Engineer: This site on the Pca regulon regulatory protein mixes greasy side chains, charged ones and exposed loop backbone. How does a nanobody cover it without stranding polar groups away from water?

Target sequence: MHMADDKHDVGGAEGAPPSILAKAFVVIGAFNERDRVLTLTQISRKTGLPKSTVHRLLQRLGELDVIEEHGAGYRLGIRLLQLVSSMPVDGMREVALPHLAQLQAWSKESVHFGVLRGNEVVVLQALFAVDHERPIGEVGTRIPAHLSAMGRAMMAYLPENELTELLAGPLVGLTPRSVTDPVQIHEELKRVRVSGAAIQKDGVVLGLGNIAAPVLIKGRPMGAIAVQFDTSKQVSESMINAVKLTAHRISRDTAQMLSQGRADLFPFDD

Starting nanobody: QVQLVESGGGLVQPGRSLRLSCAASGYPIPDYPMAWYRQAPGKQRELVASILEEDRISYADSVKGRFTISRDNGKNTVYLQMNSLKPEDTAVYYCNVFGQRYWGQGTQVTVSS

Predicted starting complex, target first:
């Protein structure tokens, strides 16, 4: 996704306008859990695209069942469900969901499941607490791995060469409390390997923390789960243990599906 | 894939203001997490300000109250308004999209008498 080489513009050398394909995905991206139905005007405002452009895109996307009309507005169409269900990560989401639901119900906190992609954690499933007005970590959210509890939980179990590669690039921070020193990161990973859980506070958003544990298959981190908490609260031993137990149950169920020849449902390459 | 270009730097006297722009091309960036960083000669690159959603902004202590980060989705641009500039603000300023592993050219800000 990220390696920007900025030049194959046929019409001009600099600043070519986004392709129609890119614009279509921007329109699709205007929708989220808070904005499931949007009017033409709302989509134009959110995306910065002219109303006439958005209108043409909505017609074309509607012909493909990617967008559909709903009331006075639009919503994402059913074809996207088919596409998402064929993704290799879908099996891990399905295994994780009932365990996340139990953890959410017990903890009353927001809970997440994510995977490592390059140097980022990508959230694949989230269940939000009722009283979290604007939680971070909706499905599809990308978080720098070195700053996230889920990322650290997985990084602690990576082979040394993969960990070195992940940490080789610039280690950006997002708050004044972000830990960006590779020496400090390695020390935190050592603690994760001992305790089985990663705890981060304030490193992604001030006032928010996460307790995470890895989903391990034969020692390889295939994903992680987390509980998100307000940092005014104390982290309890019972919460840490619940997170670890939940990750273990997901690991067990994932391993069972792999032993039954269902590896095609998971992002495991070897 | 997002391509980012920083602009708006320059030479100014202490106490003056500058407005930096971070323009995205190739892919509009509505609601994408963005941050401004700076690197002074001989120092490590440091966070200046971040915007995750319009209501979740963080500032480095050294710039809080003087700098303001904002976003204009219609122009596909994130801004850094820098008021009451001081010599210690002298640096190359970079913007970055959340999680991107490489840096652009940046824009030089020099604050001196």
């Amino acid at each position: 996704m990220h390696m920007a080489d900025d030049k194959h513009d046929v019409g001009g050398a600099e600043g070519a306008p986004p392709s129609i394909l890119a614009k279509a995905f921007v329109v699709i991206g205007a929708f989220n859990e808070r904005d499931r139905v949007l009017t033409l005007t709302q989509i134009s405002r959110k995306t910065g695209l002219p109303k006439s452009t958005v209108h043409r895109l909505l017609q074309r996307l509607g012909e493909l069942d990617v967008i559909e009309e709903h009331g006075a507005g639009y919503r994402l169409g059913i074809r996207l469900l088919q596409l998402v269900s064929s993704m290799p990560v879908d099996g891990m989401r399905e295994v994780a969901l009932p365990h996340l639901a139990q953890l959410q119900a017990w903890s009353k906190e927001s809970v997440h499941f994510g995977v490592l992609r390059g140097n980022e954690v990508v959230v694949l499933q989230a269940l939000f607490a009722v009283d979290h007005e604007r939680p971070i970590g909706e499905v599809g959210t990308r978080i720098p791995a070195h700053l996230s509890a889920m990322g650290r939980a997985m990084m602690a179990y990576l082979p040394e060469n993969e960990l070195t590669e992940l940490l080789a690039g610039p280690l950006v921070g997002l708050t004044p409390r972000s830990v960006t020193d590779p020496v400090q990161i390695h020390e935190e990973l050592k603690r994760v390997r001992v305790s089985g859980a990663a705890i981060q506070k304030d490193g992604v958003v001030l006032g928010l923390g996460n307790i995470a544990a890895p989903v391990l298959i034969k020692g390889r981190p295939m994903g992680a789960i987390a509980v998100q908490f307000d940092t005014s609260k104390q982290v309890s031993e019972s919460m840490i243990n619940a997170v670890k137990l939940t990750a273990h149950r997901i690991s067990r169920d994932t391993a069972q599906m792999l032993s039954q020849g269902r590896a095609d449902l998971f992002p495991f390459d070897d | 894939q997002v391509q980012l270009v920083e602009s708006g730097g320059g030479l100014v006297q202490p106490g003056r203001s500058l407005r930096l722009s971070c323009a995205a091309s190739g892919y509009p960036i509505p609601d994408y997490p963005m941050a401004w960083y700076r690197q002074a000669p001989g120092k490590q690159r440091e966070l200046v300000a971040s915007i995750l959603e319009e209501d979740r902004i963080s500032y480095a202590d050294s710039v809080k109250g003087r700098f303001t980060i904002s976003r204009d989705n219609g122009k596909n641009t994130v801004y850094l308004q820098m008021n009451s500039l001081k010599p210690e603000d002298t640096a190359v300023y970079y913007c970055n999209v959340f999680g991107q592993r490489y840096w652009g050219q940046g824009t030089q800000v020099t604050v001196s008498s």

Analyst: Each variant is judged by how a structure predictor rates its interface, so structures and outcomes alike are computed, not measured. Numbering runs sequentially along each chain, with no antibody scheme. Swaps are made in the best binder so far, the incumbent.

Engineer: Take D31N/E53N, in CDR1 and CDR2. Neither acid holds a target contact.

Analyst: It scores above the start and becomes the incumbent. N31 stays free, N53 grazes target I136, and a shift brings binder P33 onto target L174. Shedding negative charge may help, but the contacts explain little.

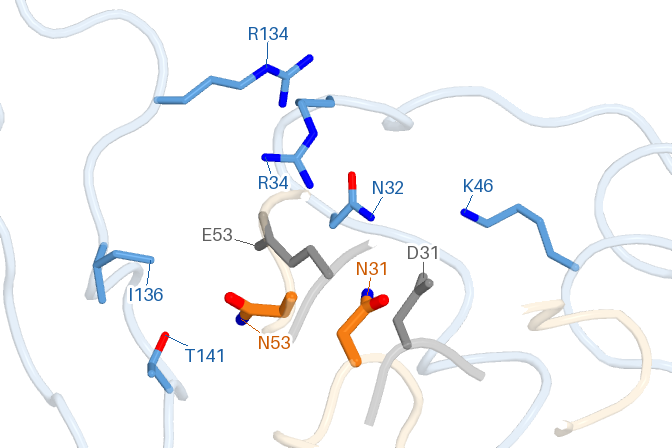
D31N/E53N, with old side chains gray, new ones orange and target residues, including R134 and I136, blue. Here and below, any dashes link polar atoms that lie close in one sampled model; the description keeps to bonds found in a majority of the models.

Engineer: Y27K/P33R/S58T? Y27 is free, P33 rests on target L174, and S58 on target T175.

Analyst: It ranks far worse, with no reliable placement. Arginine may be too large and charged for proline's spot, though no swap is isolated.

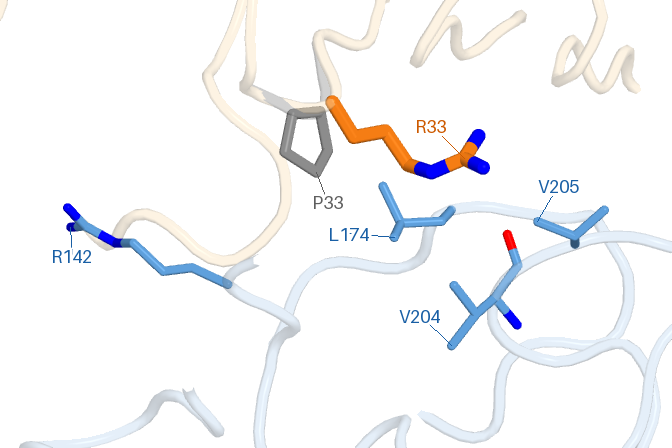
P33R laid onto the incumbent's pose, near target R142, L174 and V204.

Engineer: Y32N/F98N/R101E? Y32 lies against target R142. In CDR3, F98 covers target N119, E120, I143 and P144, while R101 brushes target P170.

Analyst: This is predicted to weaken binding greatly, and the pose becomes uncertain. Replacing two rings with small amides probably removes too much packing surface.

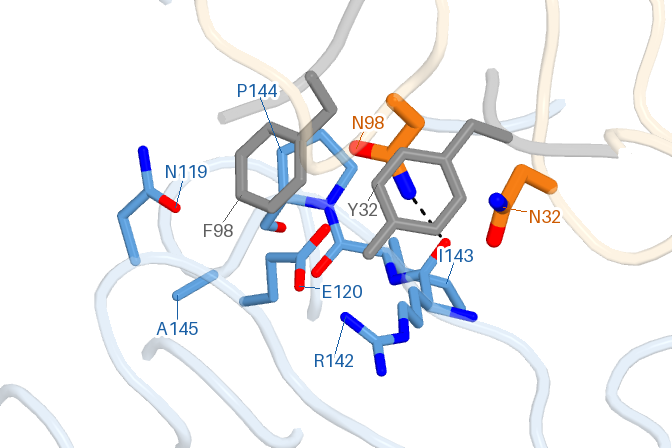
F98N and Y32N, with target E120, R142, I143 and P144.

Engineer: Y32R/L52F/R101G? That revisits the contacts with target R142 and P170, while L52 in CDR2 touches target V204.

Analyst: The variant ranks better and takes over. In a shifted pose, F52 spans target I136, V204 and V205, and G101 has no partner. Wider hydrophobic coverage plausibly outweighs placing R32 near the like charge of target R142.

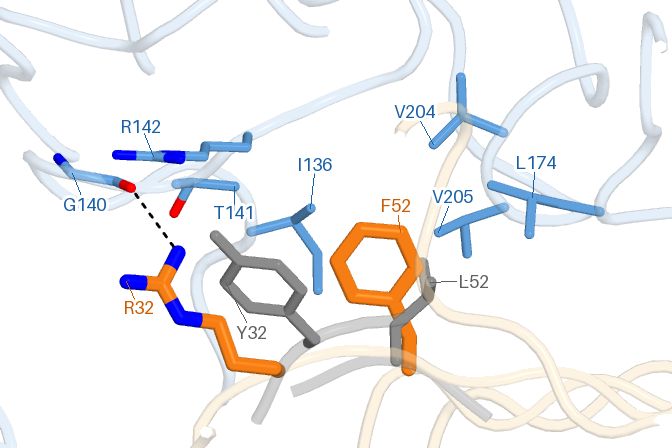
L52F and Y32R, with target I136, R142, V204 and V205.

Engineer: P30A/S50T/Y59E? P30 and Y59 skim target K46 and P176, respectively. S50 sits against target L174 and hydrogen-bonds to its backbone.

Analyst: It scores far below the incumbent. A30 and E59 are free, and T50 keeps the bond, but the binder moves, losing packing at target V172 and T175. Threonine's extra methyl may crowd that loop, though the other swaps could contribute.

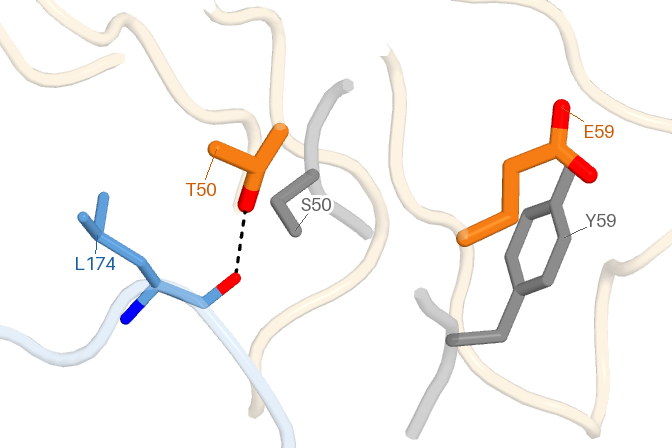
S50T and Y59E, with target L174.

Engineer: N31L/S50N changes that serine again, along with an asparagine lightly touching target N32 and E138. What happens?

Analyst: Predicted binding weakens sharply, and no dependable pose emerges. Two larger replacements for S50 now accompany large losses, suggesting little room there.

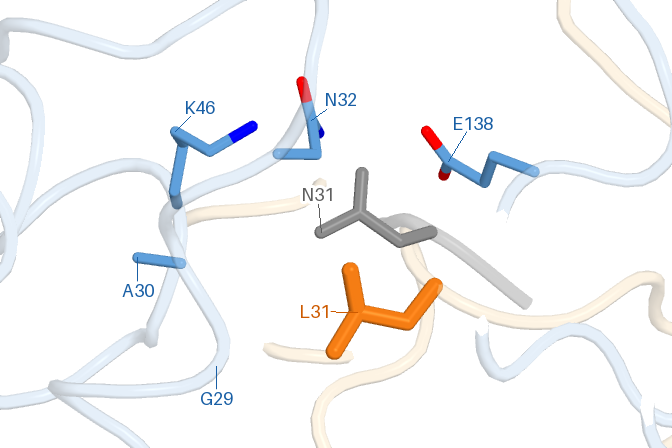
N31L laid onto the incumbent's pose, near target N32, K46 and E138.

Engineer: D55E/Q100R? D55 in CDR2 forms a salt bridge with target R134, and Q100 in CDR3 just reaches target E120.

Analyst: That ranks worse. E55 keeps the bridge and adds packing, while R100 only grazes target N119. The pose shifts, but these contacts don't explain the loss.

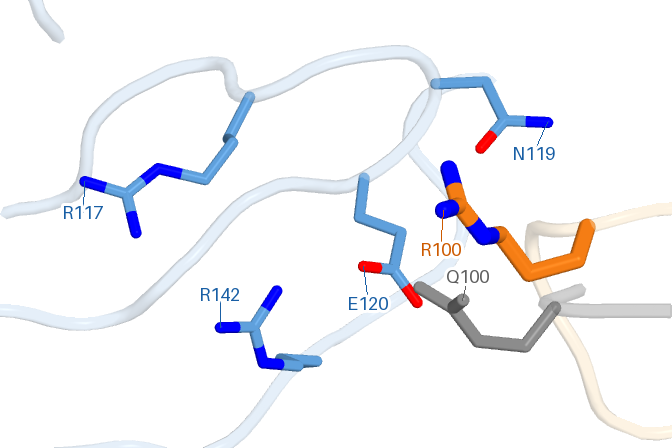
Q100R, with target R117, N119, E120 and R142.

Engineer: P30L/F52M/F98Q? P30 skims target K46, F52 covers its hydrophobic patch, and F98 now rests on target P144 and L174.

Analyst: The incumbent stays, as this scores below it. L30 is free, and M52 trades target V205 for I143. Q98 bonds to the backbone of target N119, but framework residues Y37 and W103 stop packing against target V172. The new bond may not repay burying a polar amide.

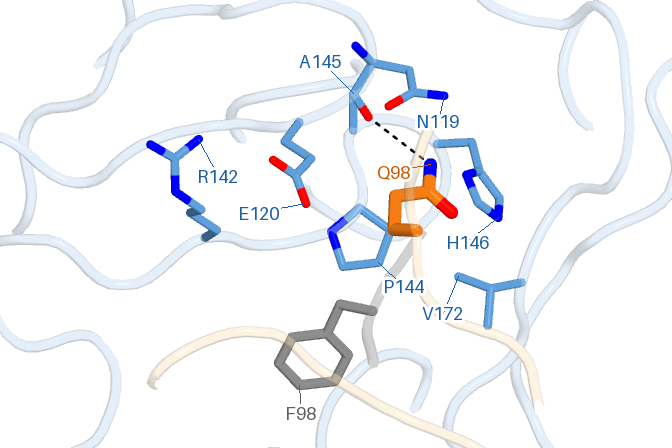
F98Q, with target N119, E120, P144 and V172.

Engineer: D55T/S58G/F98Y? These hold the bridge to target R134, the contact with target T175, and the packing at target P144 and L174.

Analyst: It is predicted to weaken binding. T55 loses the bridge, G58 makes only glancing contacts, and Y98 lands on target I136, T141, I143 and V204 in an altered pose. Both the trimmed CDR2 side chains and the added hydroxyl could be responsible.

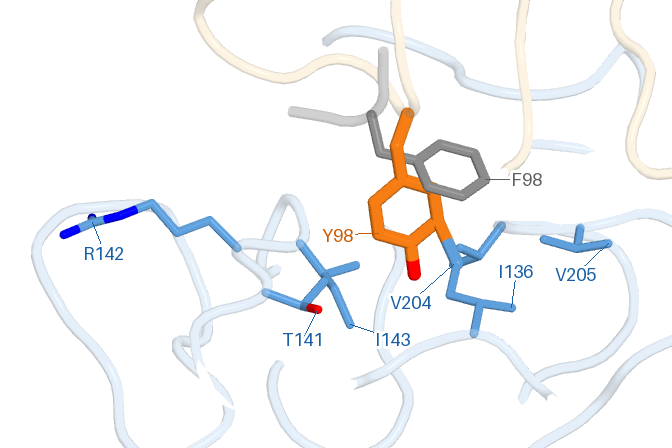
F98Y, with the old binder laid onto the new pose, near target I136, T141, I143 and V204.

Engineer: R56Y/S58Y, both in CDR2? R56 leans on target V205 and L208, and S58 on target T175.

Analyst: This ranks far better and is carried forward. Y56 bonds to the backbone of target R134 and packs against that residue, I136 and V205. Y58 covers target P176 and L206. The pose adjusts, adding CDR1 contacts with target E120 and G140. Broad rings likely suit these nonpolar loop surfaces, though the swaps share the credit.

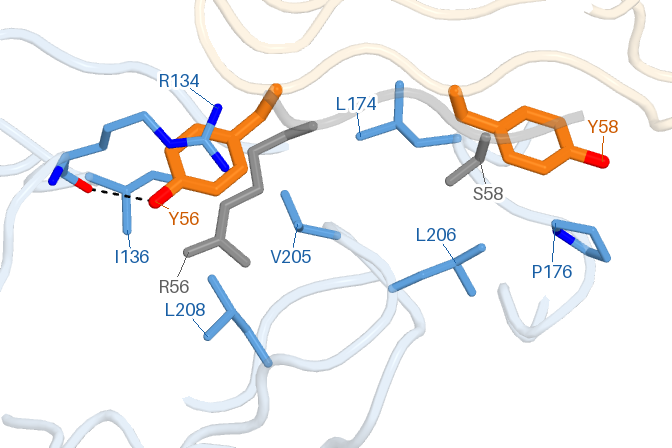
R56Y/S58Y, with target R134, I136, P176, V205 and L206.

Engineer: R32Y/F98Y/G101L? R32 pairs with target E120 beside R142, F98 contacts target P144 and V172 through L174, and G101 brushes target G169 and P170.

Analyst: It scores below the incumbent. Y32 hydrogen-bonds to target R142, Y98 to target E120, and L101 adds nothing. Losing the salt bridge and binder N31's backbone bond to target R142 may cost more than the new bonds return.

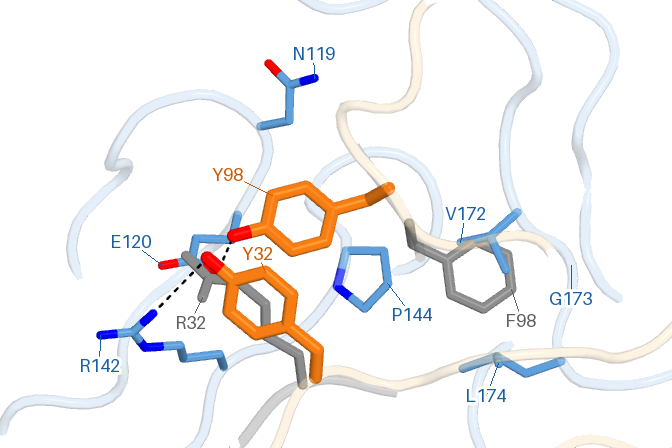
F98Y and R32Y, with target N119, E120, R142 and P144.

Engineer: N31D/F52Y/Y56R? N31 has that backbone bond and touches target G140. F52 spans target I136, T141, I143, V204 and V205, and Y56 meets target R134, I136 and V205.

Analyst: The variant ranks far worse. Backbone bonds survive at 31 and 56, but D31 leaves target G140, Y52 leaves target T141 and I143, and R56 no longer packs against target R134. Those bonds seem insufficient without the surrounding packing.

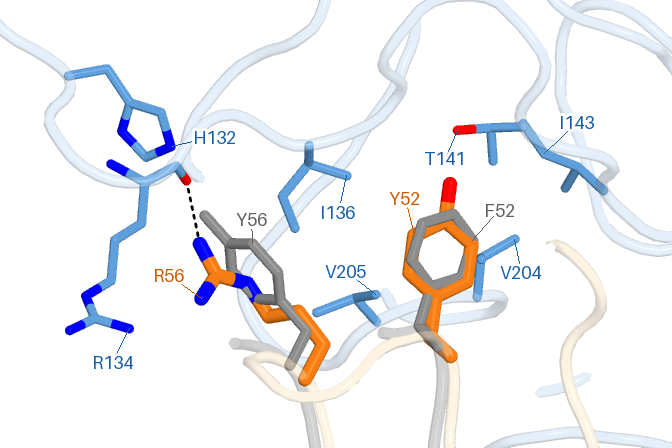
F52Y and Y56R, with target R134, I136, I143 and V205.

Engineer: N31L/D55Y/F98I? N31 and F98 sit as before, while D55 now salt-bridges target R34, with packing and a backbone hydrogen bond at target R134.

Analyst: It is predicted to strengthen binding and becomes the incumbent. L31 keeps its backbone bond and adds target E138, Y55 lies against target R134, and I98 gives up the ring's packing but makes a backbone bond to target N119. Extra coverage at 31 may help. Evidently leucine is tolerated there, which points toward S50N in the earlier N31L/S50N loss.

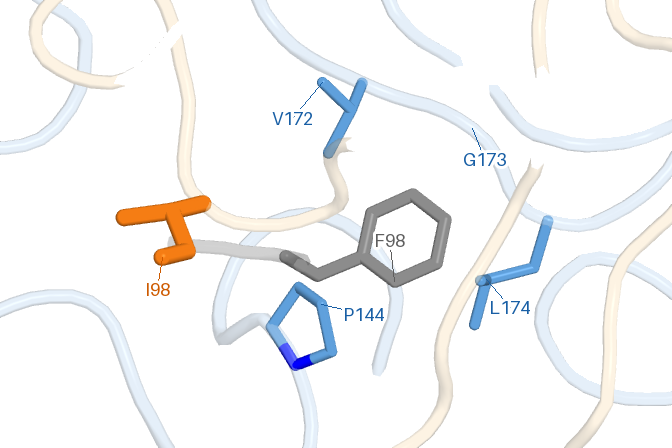
F98I, with target P144, V172, G173 and L174.

Engineer: L31K/Y55F, at those contacts with target E138, G140, R142 and R134?

Analyst: It scores about level, so the incumbent stays. K31 keeps its contacts and adds a bond to the backbone of target V139, while F55 still meets target R134. The hydroxyl at 55 appears dispensable, and lysine's long stem may stand in for leucine.

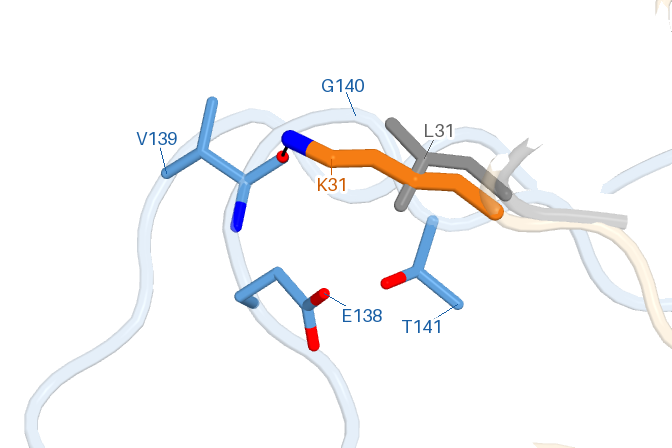
L31K, with target E138, V139 and G140.

Engineer: P33G/G99W? P33 rests on target L174, and G99 in CDR3 skims target P170 and V172.

Analyst: That falls far below the incumbent. W99 gains bonds to target E120 and V172 and packing at P144, but G33 hardly reaches target L174. Losing proline's rigidity and packing may dominate, or tryptophan may strain CDR3.

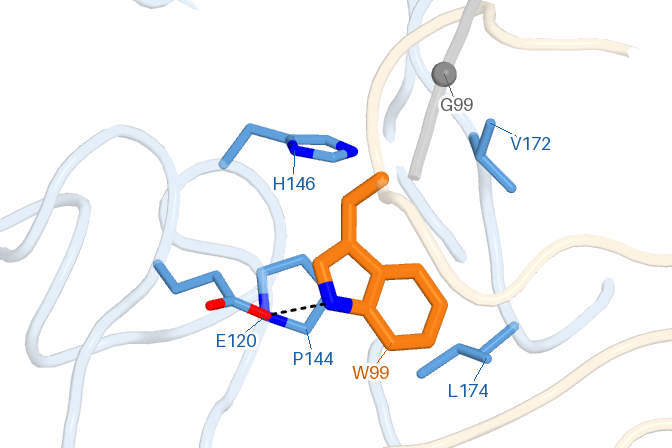
G99W, with the old binder laid onto the new pose, near target E120, P144 and V172.

Engineer: Which design is best overall?

Analyst: The incumbent carrying D31L/Y32R/L52F/E53N/D55Y/R56Y/S58Y/F98I/R101G. It ranks far better than the start, with a confidently predicted interface.

Final sequence: QVQLVESGGGLVQPGRSLRLSCAASGYPIPLRPMAWYRQAPGKQRELVASIFNEYYIYYADSVKGRFTISRDNGKNTVYLQMNSLKPEDTAVYYCNVIGQGYWGQGTQVTVSS

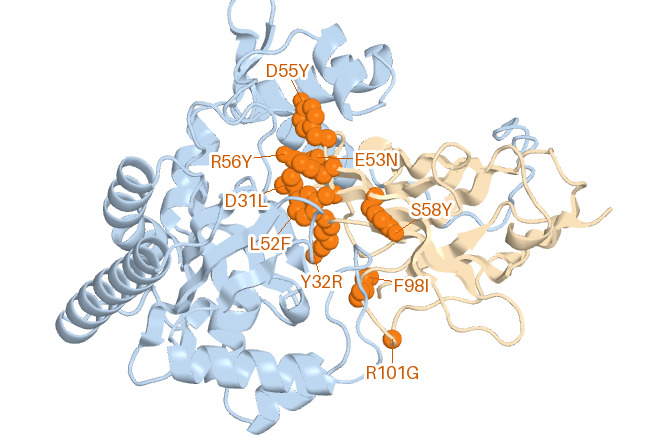
The final complex, target pale blue and binder pale orange, with side chains that differ from the start as orange spheres.

Engineer: So what does this target want from a binder?

Analyst: The predictions favor an aromatic CDR2: phenylalanine at 52 over target I136, I143, V204 and V205, tyrosines at 56 and 58 on the neighboring loops, and either ring at 55 against target R134. Compact P33 and S50, with framework Y37, L47 and W103, hold the target loop from V172 to T175. Position 31 accepts leucine or lysine while its backbone pairs with target R142, and binder R32 bridges to target E120. Position 98 does best nonpolar, as isoleucine or phenylalanine.

They disfavor enlarging S50, replacing P33 or F52, returning arginine to 56, and putting polar groups at 98, even ones that add hydrogen bonds. Because the swaps come in groups, each single-position preference remains an inference.